The binder covers a surface of helices and connecting loops on a WhiB family transcriptional regulator from Streptosporangium, where charged side chains lie among aromatic and small polar ones. The starting design is a three-helix minibinder of 69 residues. Every structure and binding effect here is computed rather than measured.

Target sequence: MKGIERAACRKVDSECFFPISYGAHIPEVIEAKKICGDCPILQACLAYALENGETEGIWGGLVPDERRAILLRQTTPSAAPKSDALELRQVLDGHRQRLDWTWHQVAQALDVSDAVLSKLSGGRRMHPDAMERAWAWAAEQDQTAGAPA

Starting binder: SDASEDLYIKKSAVEFAISIGNLSLAKQLLYKFDNKIYQYDDDEVDPDDLKEFKKAADKLMEAIKKLEQ

The predicted pose of the binder on its target:
Amino acid sequence: MKGIERAACRKVDSECFFPISYGAHIPEVIEAKKICGDCPILQACLAYALENGETEGIWGGLVPDERRAILLRQTTPSAAPKSDALELRQVLDGHRQRLDWTWHQVAQALDVSDAVLSKLSGGRRMHPDAMERAWAWAAEQDQTAGAPA
Amino acid sequence: SDASEDLYIKKSAVEFAISIGNLSLAKQLLYKFDNKIYQYDDDEVDPDDLKEFKKAADKLMEAIKKLEQ
């Protein structure tokens, strides 16, 4: 990794970057994230960890669970859904990210409560009208997303 | 709880990515944070805490969008 000699973490005790626990309130995690915030090679460090699949330690200010979440989005195409509720959630998620929306905004667009929308996360169907509205909304988004300039 | 700690970790990662100016990374992490909020049930996370996490996700997305302008 180029520029590693300029890394902020090389100037401090490295043990805080490999803590026993990675909780957000753990002092070692907080300190490591602060040190990484001042690091001149932060983005290169994170990219290295993601490219090499590092499973331990804090790299680029991110704990292992955070890096794993990024890798799952980048390296795993959506696994085949086990139900049509999970399939719908997956389709909605694609549009949500394209629109830079939260799930709350998706719920508002579909005219359902957050609780109803969260059923999809567990593979449970929403009521039939909501399921139909969601698929129709997704189809509308496909038309607008596919329009070239 | 373990679920609350998970959500705090994910929220902190978004805030950190914003603080270093990597808004693309911040959005990717925000999508994951927001996903997990909707995966946990009331039994796993206190409903009041879930409500606050939902507000935090909305505010973080708005902040990222303003910084992109």
């Amino acid at each position: 990794m180029k520029g590693i000699e300029r890394a902020a973490c090389r100037k401090v005790d490295s043990e805080c970057f490999f803590p026993i626990s990675y909780g957000a309130h753990i002092p070692e995690v907080i300190e490591a994230k602060k040190i990484c915030g001042d690091c001149p090679i932060l983005q290169a460090c994170l990219a290295y960890a993601l490219e090499n699949g590092e499973t331990e330690g804090i790299w680029g200010g991110l704990v292992p669970d955070e890096r794993r979440a990024i890798l799952l989005r980048q390296t795993t195409p959506s696994a085949a859904p086990k139900s049509d509720a999970l399939e719908l959630r997956q389709v909605l998620d694609g549009h949500r990210q394209r629109l830079d929306w939260t799930w709350h905004q998706v719920a508002q667009a579909l005219d359902v409560s957050d609780a109803v929308l969260s059923k999809l996360s567990g593979g449970r169907r929403m009521h039939p009208d909501a399921m139909e509205r969601a698929w129709a909304w997704a189809a509308e988004q496909d038309q607008t997303a596919g329009a070239p300039a | 709880s373990d679920a609350s700690e998970d959500l705090y970790i994910k929220k902190s990662a978004v805030e950190f990515a914003i603080s270093i100016g990597n808004l693309s990374l911040a959005k990717q992490l925000l999508y994951k944070f927001d996903n997990k909020i909707y995966q946990y049930d009331d039994d796993e996370v206190d409903p009041d805490d879930l409500k606050e996490f939902k507000k935090a996700a909305d505010k973080l997305m708005e902040a990222i969008k303003k910084l992109e302008q």

Mutations always refer to the binder. Each mutant is made from, and compared with, the best design so far, called the incumbent.

## Mutant 1

Problem. Consider Tyr38Thr. Is it predicted to raise, lower, or preserve binding?

Solution. Lower it. From helix 2, binder Tyr38 rests against target Trp103, Asp114 and Ser118 and hydrogen-bonds to Asp114 and the His104 backbone. Threonine is probably too short to span these partners, and the mutant cannot be reliably placed on the target.

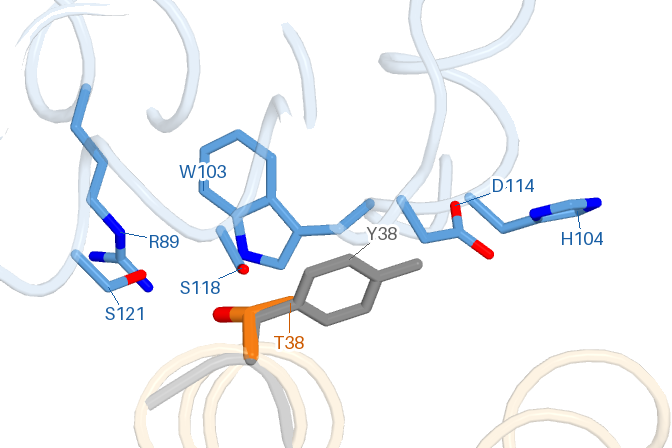
Tyr38Thr overlaid on the incumbent's pose, with the old side chain gray, the new one orange, and target residues, including Trp103, His104 and Asp114, blue. These views use one predicted model apiece and draw its polar contacts as dashes; some don't hold up in repeat predictions, and the text doesn't count them.

## Mutant 2

Problem. Would Tyr38Arg likely compromise the binder's hold?

Solution. Yes, the predicted hold weakens, and the binding arrangement becomes uncertain. Arginine is long and could in principle pair with target Asp114, but apparently cannot replace the ring lying against Trp103.

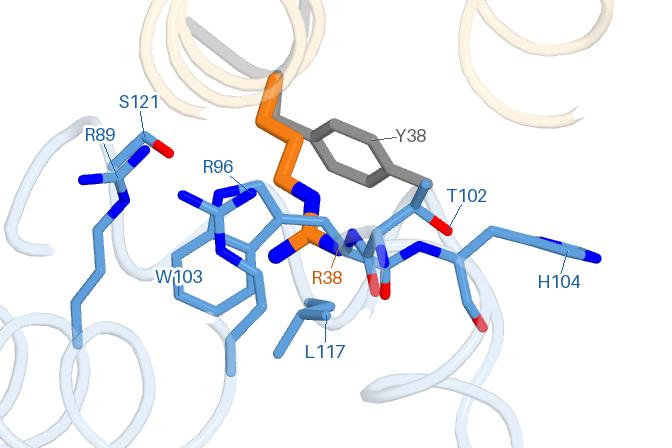
Tyr38Arg overlaid on the incumbent's pose, near target Arg89, Arg96, Trp103 and His104.

## Mutant 3

Problem. Describe how the Ile18Val mutant is expected to bind compared with the incumbent.

Solution. About equally well. Neither side chain at this helix 1 position keeps contact with the target, so trimming a methyl group plausibly matters little. The incumbent stays.

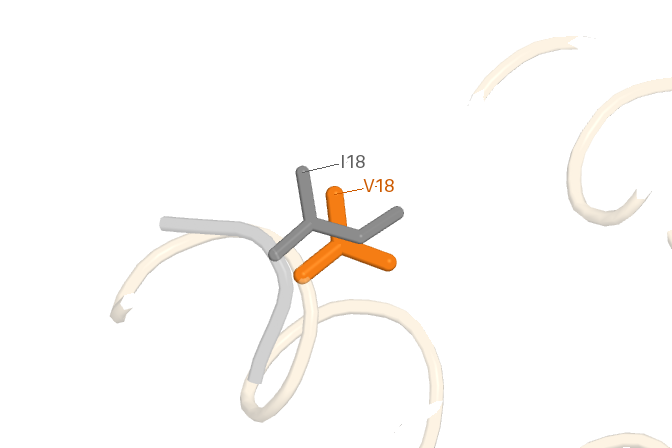
Ile18Val, with no target residue near enough to draw.

## Mutant 4

Problem. Classify predicted binding after Tyr38Gln as increased, decreased, or unchanged.

Solution. Decreased, with no dependable model of the complex. Glutamine offers hydrogen bonds but no ring to set against target Trp103. Taken with threonine and arginine, it suggests that polar groups alone cannot satisfy this site. Binder Tyr38 stays.

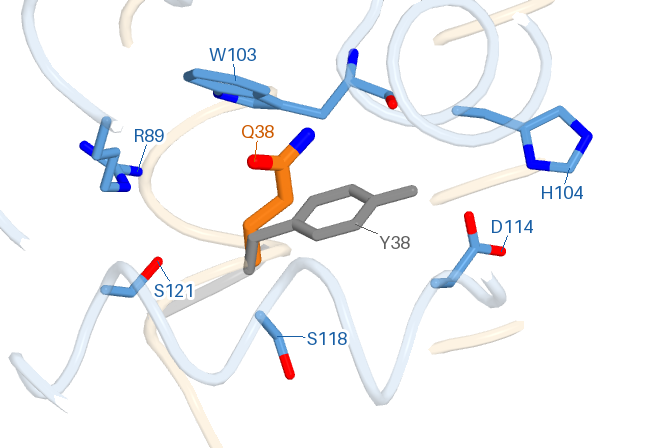
Tyr38Gln overlaid on the incumbent's pose, near target Trp103, His104 and Asp114.

## Mutant 5

Problem. Consider Lys27Gln. Does it raise, lower, or preserve modelled binding?

Solution. It lowers it. Binder Lys27, in helix 2, lies against target Asp100 and forms a salt bridge with it. The mutant has no clear placement, perhaps because neutral glutamine forfeits that charge pair.

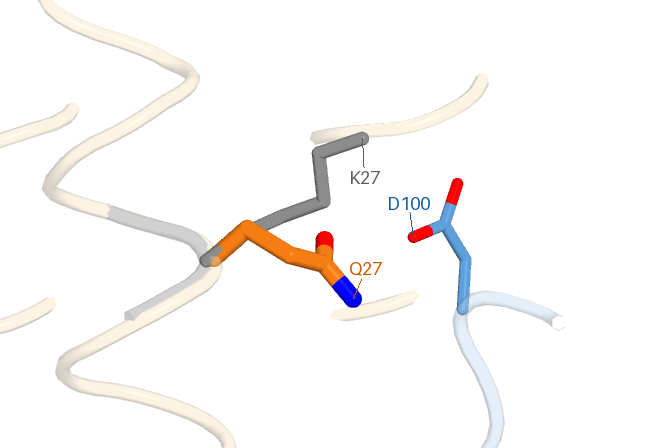
Lys27Gln overlaid on the incumbent's pose, beside target Asp100.

## Mutant 6

Problem. Would Ala57Gln likely compromise the hold on the target?

Solution. Yes, a weaker hold is predicted. Binder Ala57, in helix 3, only grazes target Thr102. Glutamine may crowd that spot, although the mutant's structure is too uncertain to show this.

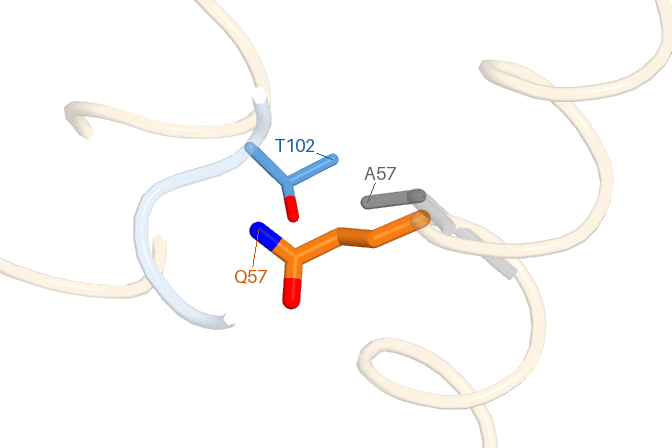
Ala57Gln overlaid on the incumbent's pose, beside target Thr102.

## Mutant 7

Problem. Describe the predicted binding of Tyr8Phe relative to the incumbent.

Solution. It is much the same. Binder Tyr8, in helix 1, brushes target Ala24 and His25, while phenylalanine makes no lasting contact. Binder Leu25 also parts from target Ile70. These contacts seem dispensable, and the mutation is not kept.

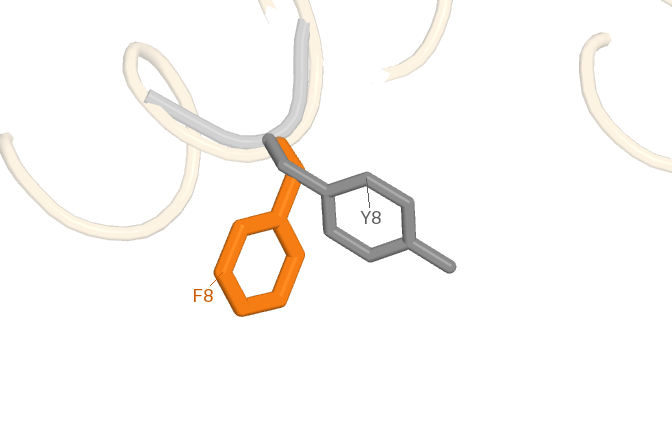
Tyr8Phe in the new pose, with no target residue within drawing range.

## Mutant 8

Problem. Classify computed binding after Lys54Ile as increased, decreased, or unchanged.

Solution. Greatly increased, and this mutant becomes the incumbent. Binder Lys54, in helix 3, hardly reaches target Asp114, whereas isoleucine nestles against both His104 and Asp114. A branched hydrophobic side chain probably fills this space better than a flexible charged one.

The binder also shifts. Its Phe16 trades target Gly61 for Ala44, its Leu25 and Leu29 meet target Ala47, and its Ala13 and Ile20 leave target Glu66 and Leu42, respectively.

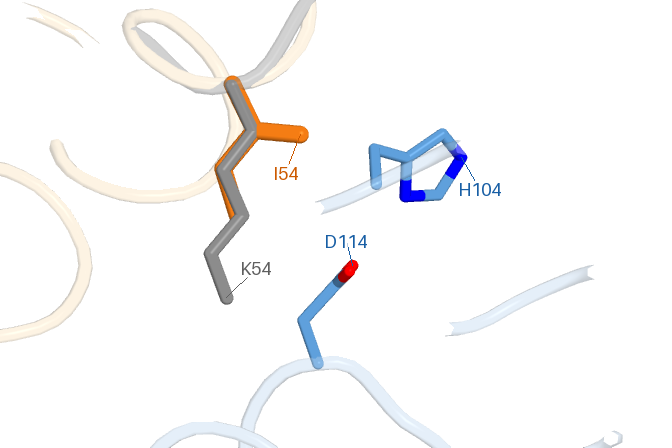
Lys54Ile in the new pose, with target His104 and Asp114.

## Mutant 9

Problem. Consider Ile20Tyr/Asp34Gln/Ala57Leu. Does it raise, lower, or preserve predicted binding?

Solution. It lowers it sharply, leaving no trustworthy pose. In the incumbent, binder Ile20 touches target Met1, binder Asp34 forms a salt bridge with target Arg96, and binder Ala57 skims target Thr102. Lost charge or added bulk could be responsible, but the effects cannot be separated.

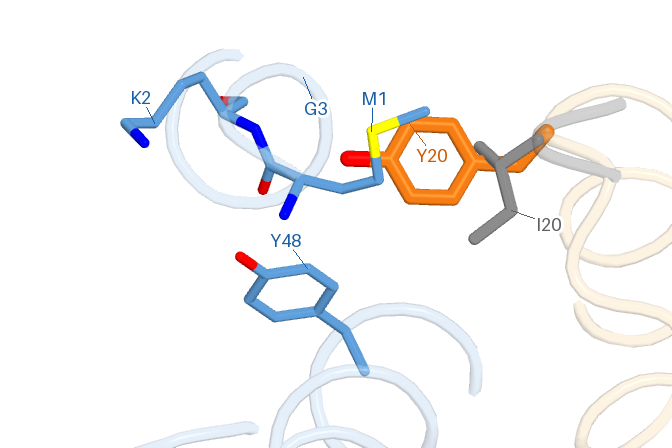
Ile20Tyr overlaid on the incumbent's pose, near target Met1, Lys2, Gly3 and Tyr48.

## Mutant 10

Problem. Would Asn35Glu likely loosen the binder's hold?

Solution. Yes, the modelled hold loosens. Binder Asn35, in helix 2, hydrogen-bonds to target Arg96 and Trp103. Glutamate instead pairs with target Arg89 and sits near the negative Asp93, while the binder shifts and reverses much of the repacking seen with Lys54Ile. Repulsion and lost hydrogen bonds may outweigh the new salt bridge.

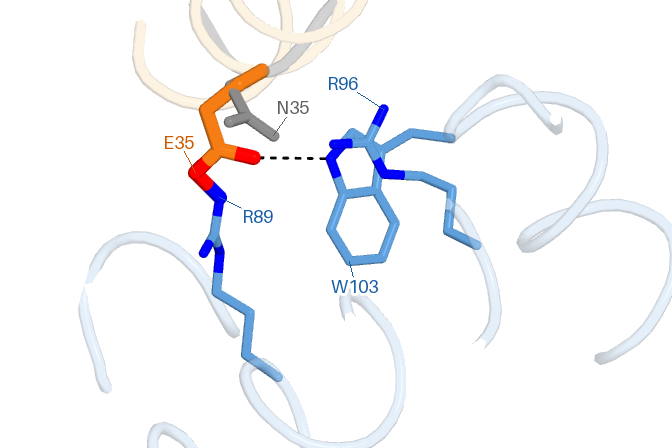
Asn35Glu in the new pose, with target Arg89, Arg96 and Trp103.

## Mutant 11

Problem. Describe how Asp34Glu is expected to bind compared with the incumbent.

Solution. Far more weakly. Besides pairing with target Arg96, binder Asp34 in helix 2 fits against target Thr102 and Trp103 and hydrogen-bonds to the Trp103 backbone. Glutamate keeps the charge yet yields no reliable placement, suggesting that one extra methylene spoils a close fit.

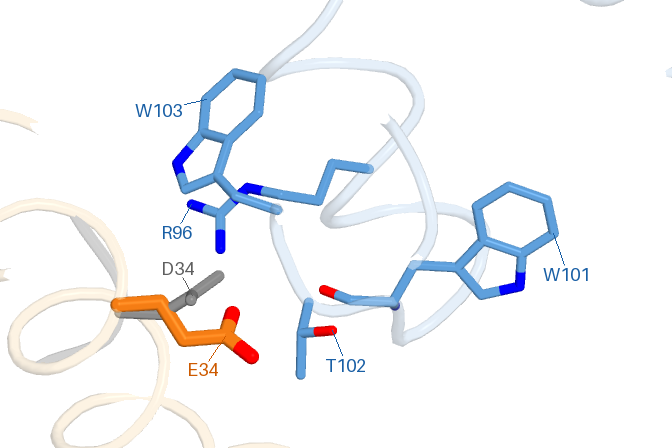
Asp34Glu overlaid on the incumbent's pose, near target Arg96, Thr102 and Trp103.

## Mutant 12

Problem. Classify predicted binding after Asn22Gln as increased, decreased, or unchanged.

Solution. Essentially unchanged, so the incumbent stays. Binder Asn22, in a loop, hydrogen-bonds to target Glu51, while glutamine merely brushes target Gln43. The binder shifts and releases target Ala44 and Ala47, hinting that these contacts add little.

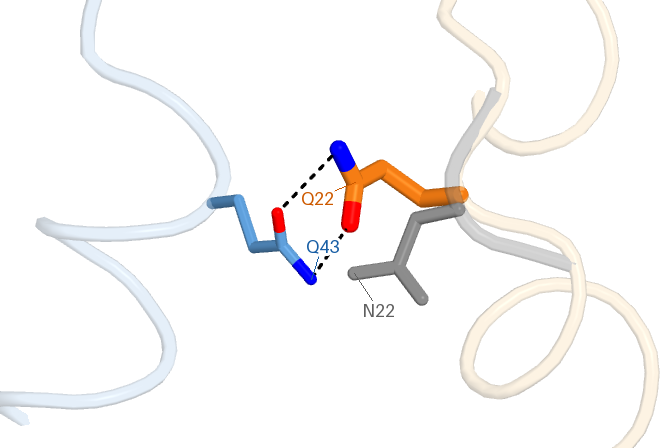
Asn22Gln in the new pose, with target Gln43.

## Mutant 13

Problem. Consider Gln39Glu. Is it predicted to raise, lower, or preserve binding?

Solution. Raise it, so Glu39 joins Ile54 in the incumbent. Binder Gln39, in helix 2, makes only glancing contact with target Arg89 and Ser121. The similarly sized glutamate forms a salt bridge with Arg89, the likely source of the gain. The pose shifts, again shedding contacts with target Ala44 and Ala47.

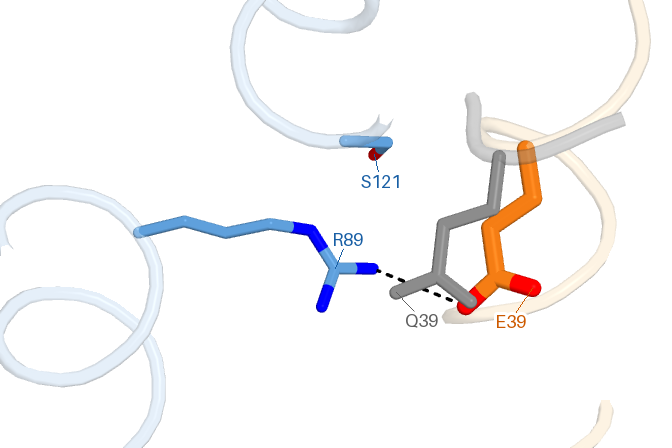
Gln39Glu with target Arg89 and Ser121.

## Mutant 14

Problem. Would Lys65Tyr likely compromise the hold on the target?

Solution. Yes, the hold is expected to weaken. Binder Lys65, in helix 3, leans on target Asp100 and hydrogen-bonds to its backbone. Tyrosine keeps no stable contact, perhaps because its rigid ring cannot follow lysine's path to the loop.

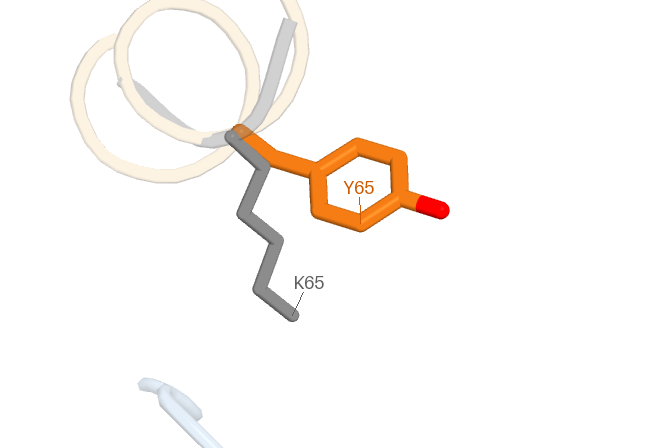
Lys65Tyr in the new pose, with no target residue close enough to show.

## Mutant 15

Problem. Describe how Tyr31Phe/Asp46Ser/Leu50Phe is predicted to bind compared with the incumbent.

Solution. More tightly, and all three mutations are carried forward. In helix 2, binder Tyr31 hydrogen-bonds to target Asp100 and the Gln97 backbone. In a shifted pose, Phe31 lies against both, and its backbone hydrogen-bonds to target Arg96.

In helix 3, binder Phe50 reaches target Asp114 and Ala115, where leucine has no lasting contact. Loop position 46 stays out of contact. The added aromatic packing is a plausible cause, but no mutation is tested alone.

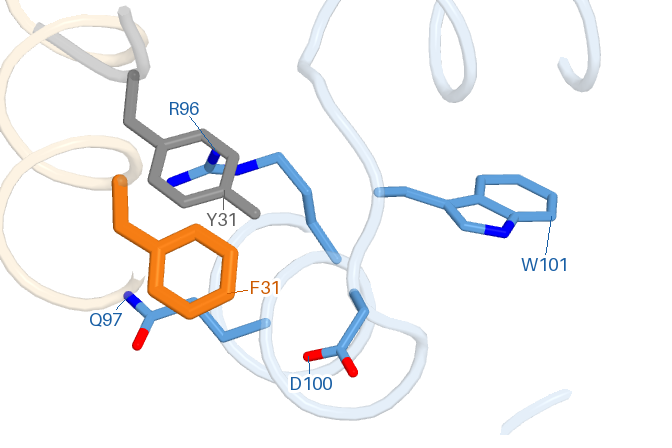
Tyr31Phe with target Arg96, Gln97, Asp100 and Trp101.

## Mutant 16

Problem. Classify modelled binding after Leu29Ile/Asn35Tyr/Phe50Leu as increased, decreased, or unchanged.

Solution. Greatly decreased, with the pose unresolved. Binder Leu29 has no persistent target contact by now. Suspicion therefore falls on losing binder Asn35's hydrogen bonds to target Arg96 and Trp103, or binder Phe50's packing against target Asp114 and Ala115, though neither loss is isolated.

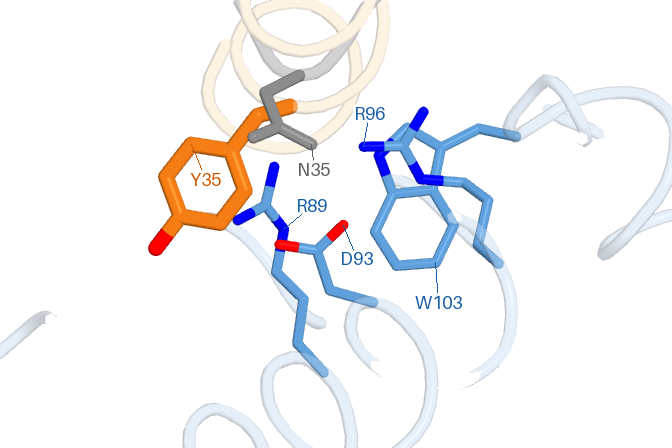
Asn35Tyr overlaid on the incumbent's pose, near target Arg89, Asp93, Arg96 and Trp103.

## Mutant 17

Problem. Consider Leu29Val/Lys36Arg/Met61Arg. Does it raise, lower, or preserve predicted binding?

Solution. It lowers it greatly. Binder positions 29 and 36 lack stable target contacts before and after. In helix 3, binder Met61 lies across target Asp100, Trp101 and Thr102. Arginine gains a salt bridge to Asp100 and a hydrogen bond to its backbone, but gives up Trp101.

As the binder shifts, its Lys27 and Phe31 stop packing against target Asp100, and its Asn35 swaps a hydrogen bond from target Arg96 to Arg89. Disturbed packing may outweigh the new bonds, but no single mutation can be blamed.

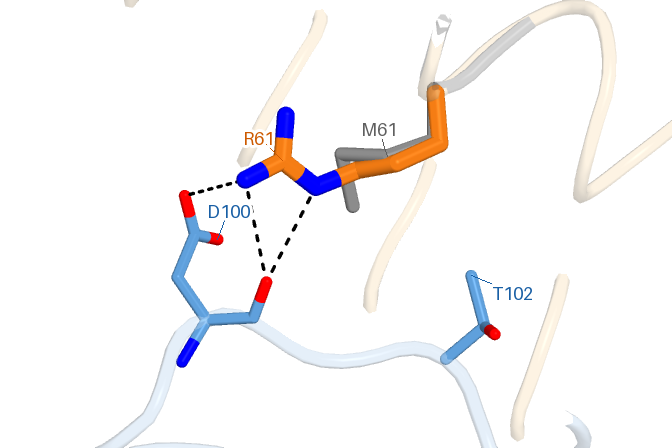
Met61Arg in the new pose, with target Asp100 and Thr102.

## The best design

The overall best is mutant 15, carrying Tyr31Phe/Gln39Glu/Asp46Ser/Leu50Phe/Lys54Ile. It is predicted to bind far better than the starting design, through a confidently modelled interface.

Final binder: SDASEDLYIKKSAVEFAISIGNLSLAKQLLFKFDNKIYEYDDDEVSPDDFKEFIKAADKLMEAIKKLEQ

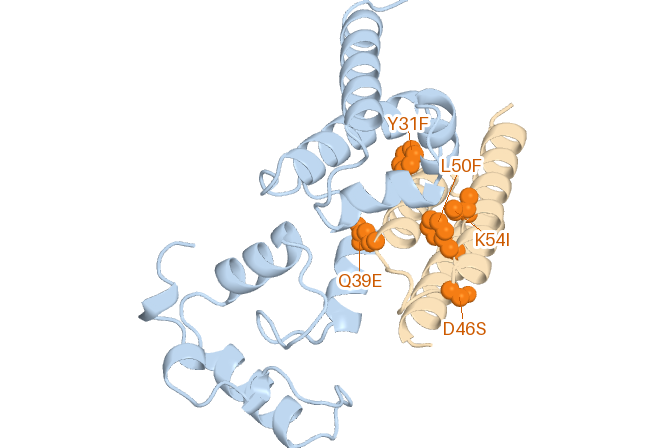
The whole final complex, with the target pale blue, the binder pale orange, and side chains that differ from the start as orange spheres.

## What the target wants

The predictions favor an interface carried by binder helices 2 and 3, centred on the target's Asp100–Thr102 loop and neighbouring helices. On helix 2 they favor lysine at 27 for target Asp100, a short aspartate at 34 and a neutral asparagine at 35 for target Arg96 and Trp103, tyrosine at 38 for target Trp103 and Asp114, and glutamate at 39 for target Arg89. On helix 3 they favor hydrophobic isoleucine at 54, small alanine at 57 and flexible lysine at 65.

Binder Phe31, Phe50 and Met61 supply nonpolar packing, though their support comes only from combined mutations. Binder Asp58, which hydrogen-bonds to target Thr102, and binder Glu68, near the like-charged target Asp100, remain untested.

The predictions argue against removing the ring at binder position 38, lengthening 34 or 57, neutralizing 27 or 65, and gaining a salt bridge at the cost of existing hydrogen bonds or packing. They favor keeping that network intact and building on neighbouring positions that scarcely engage the target.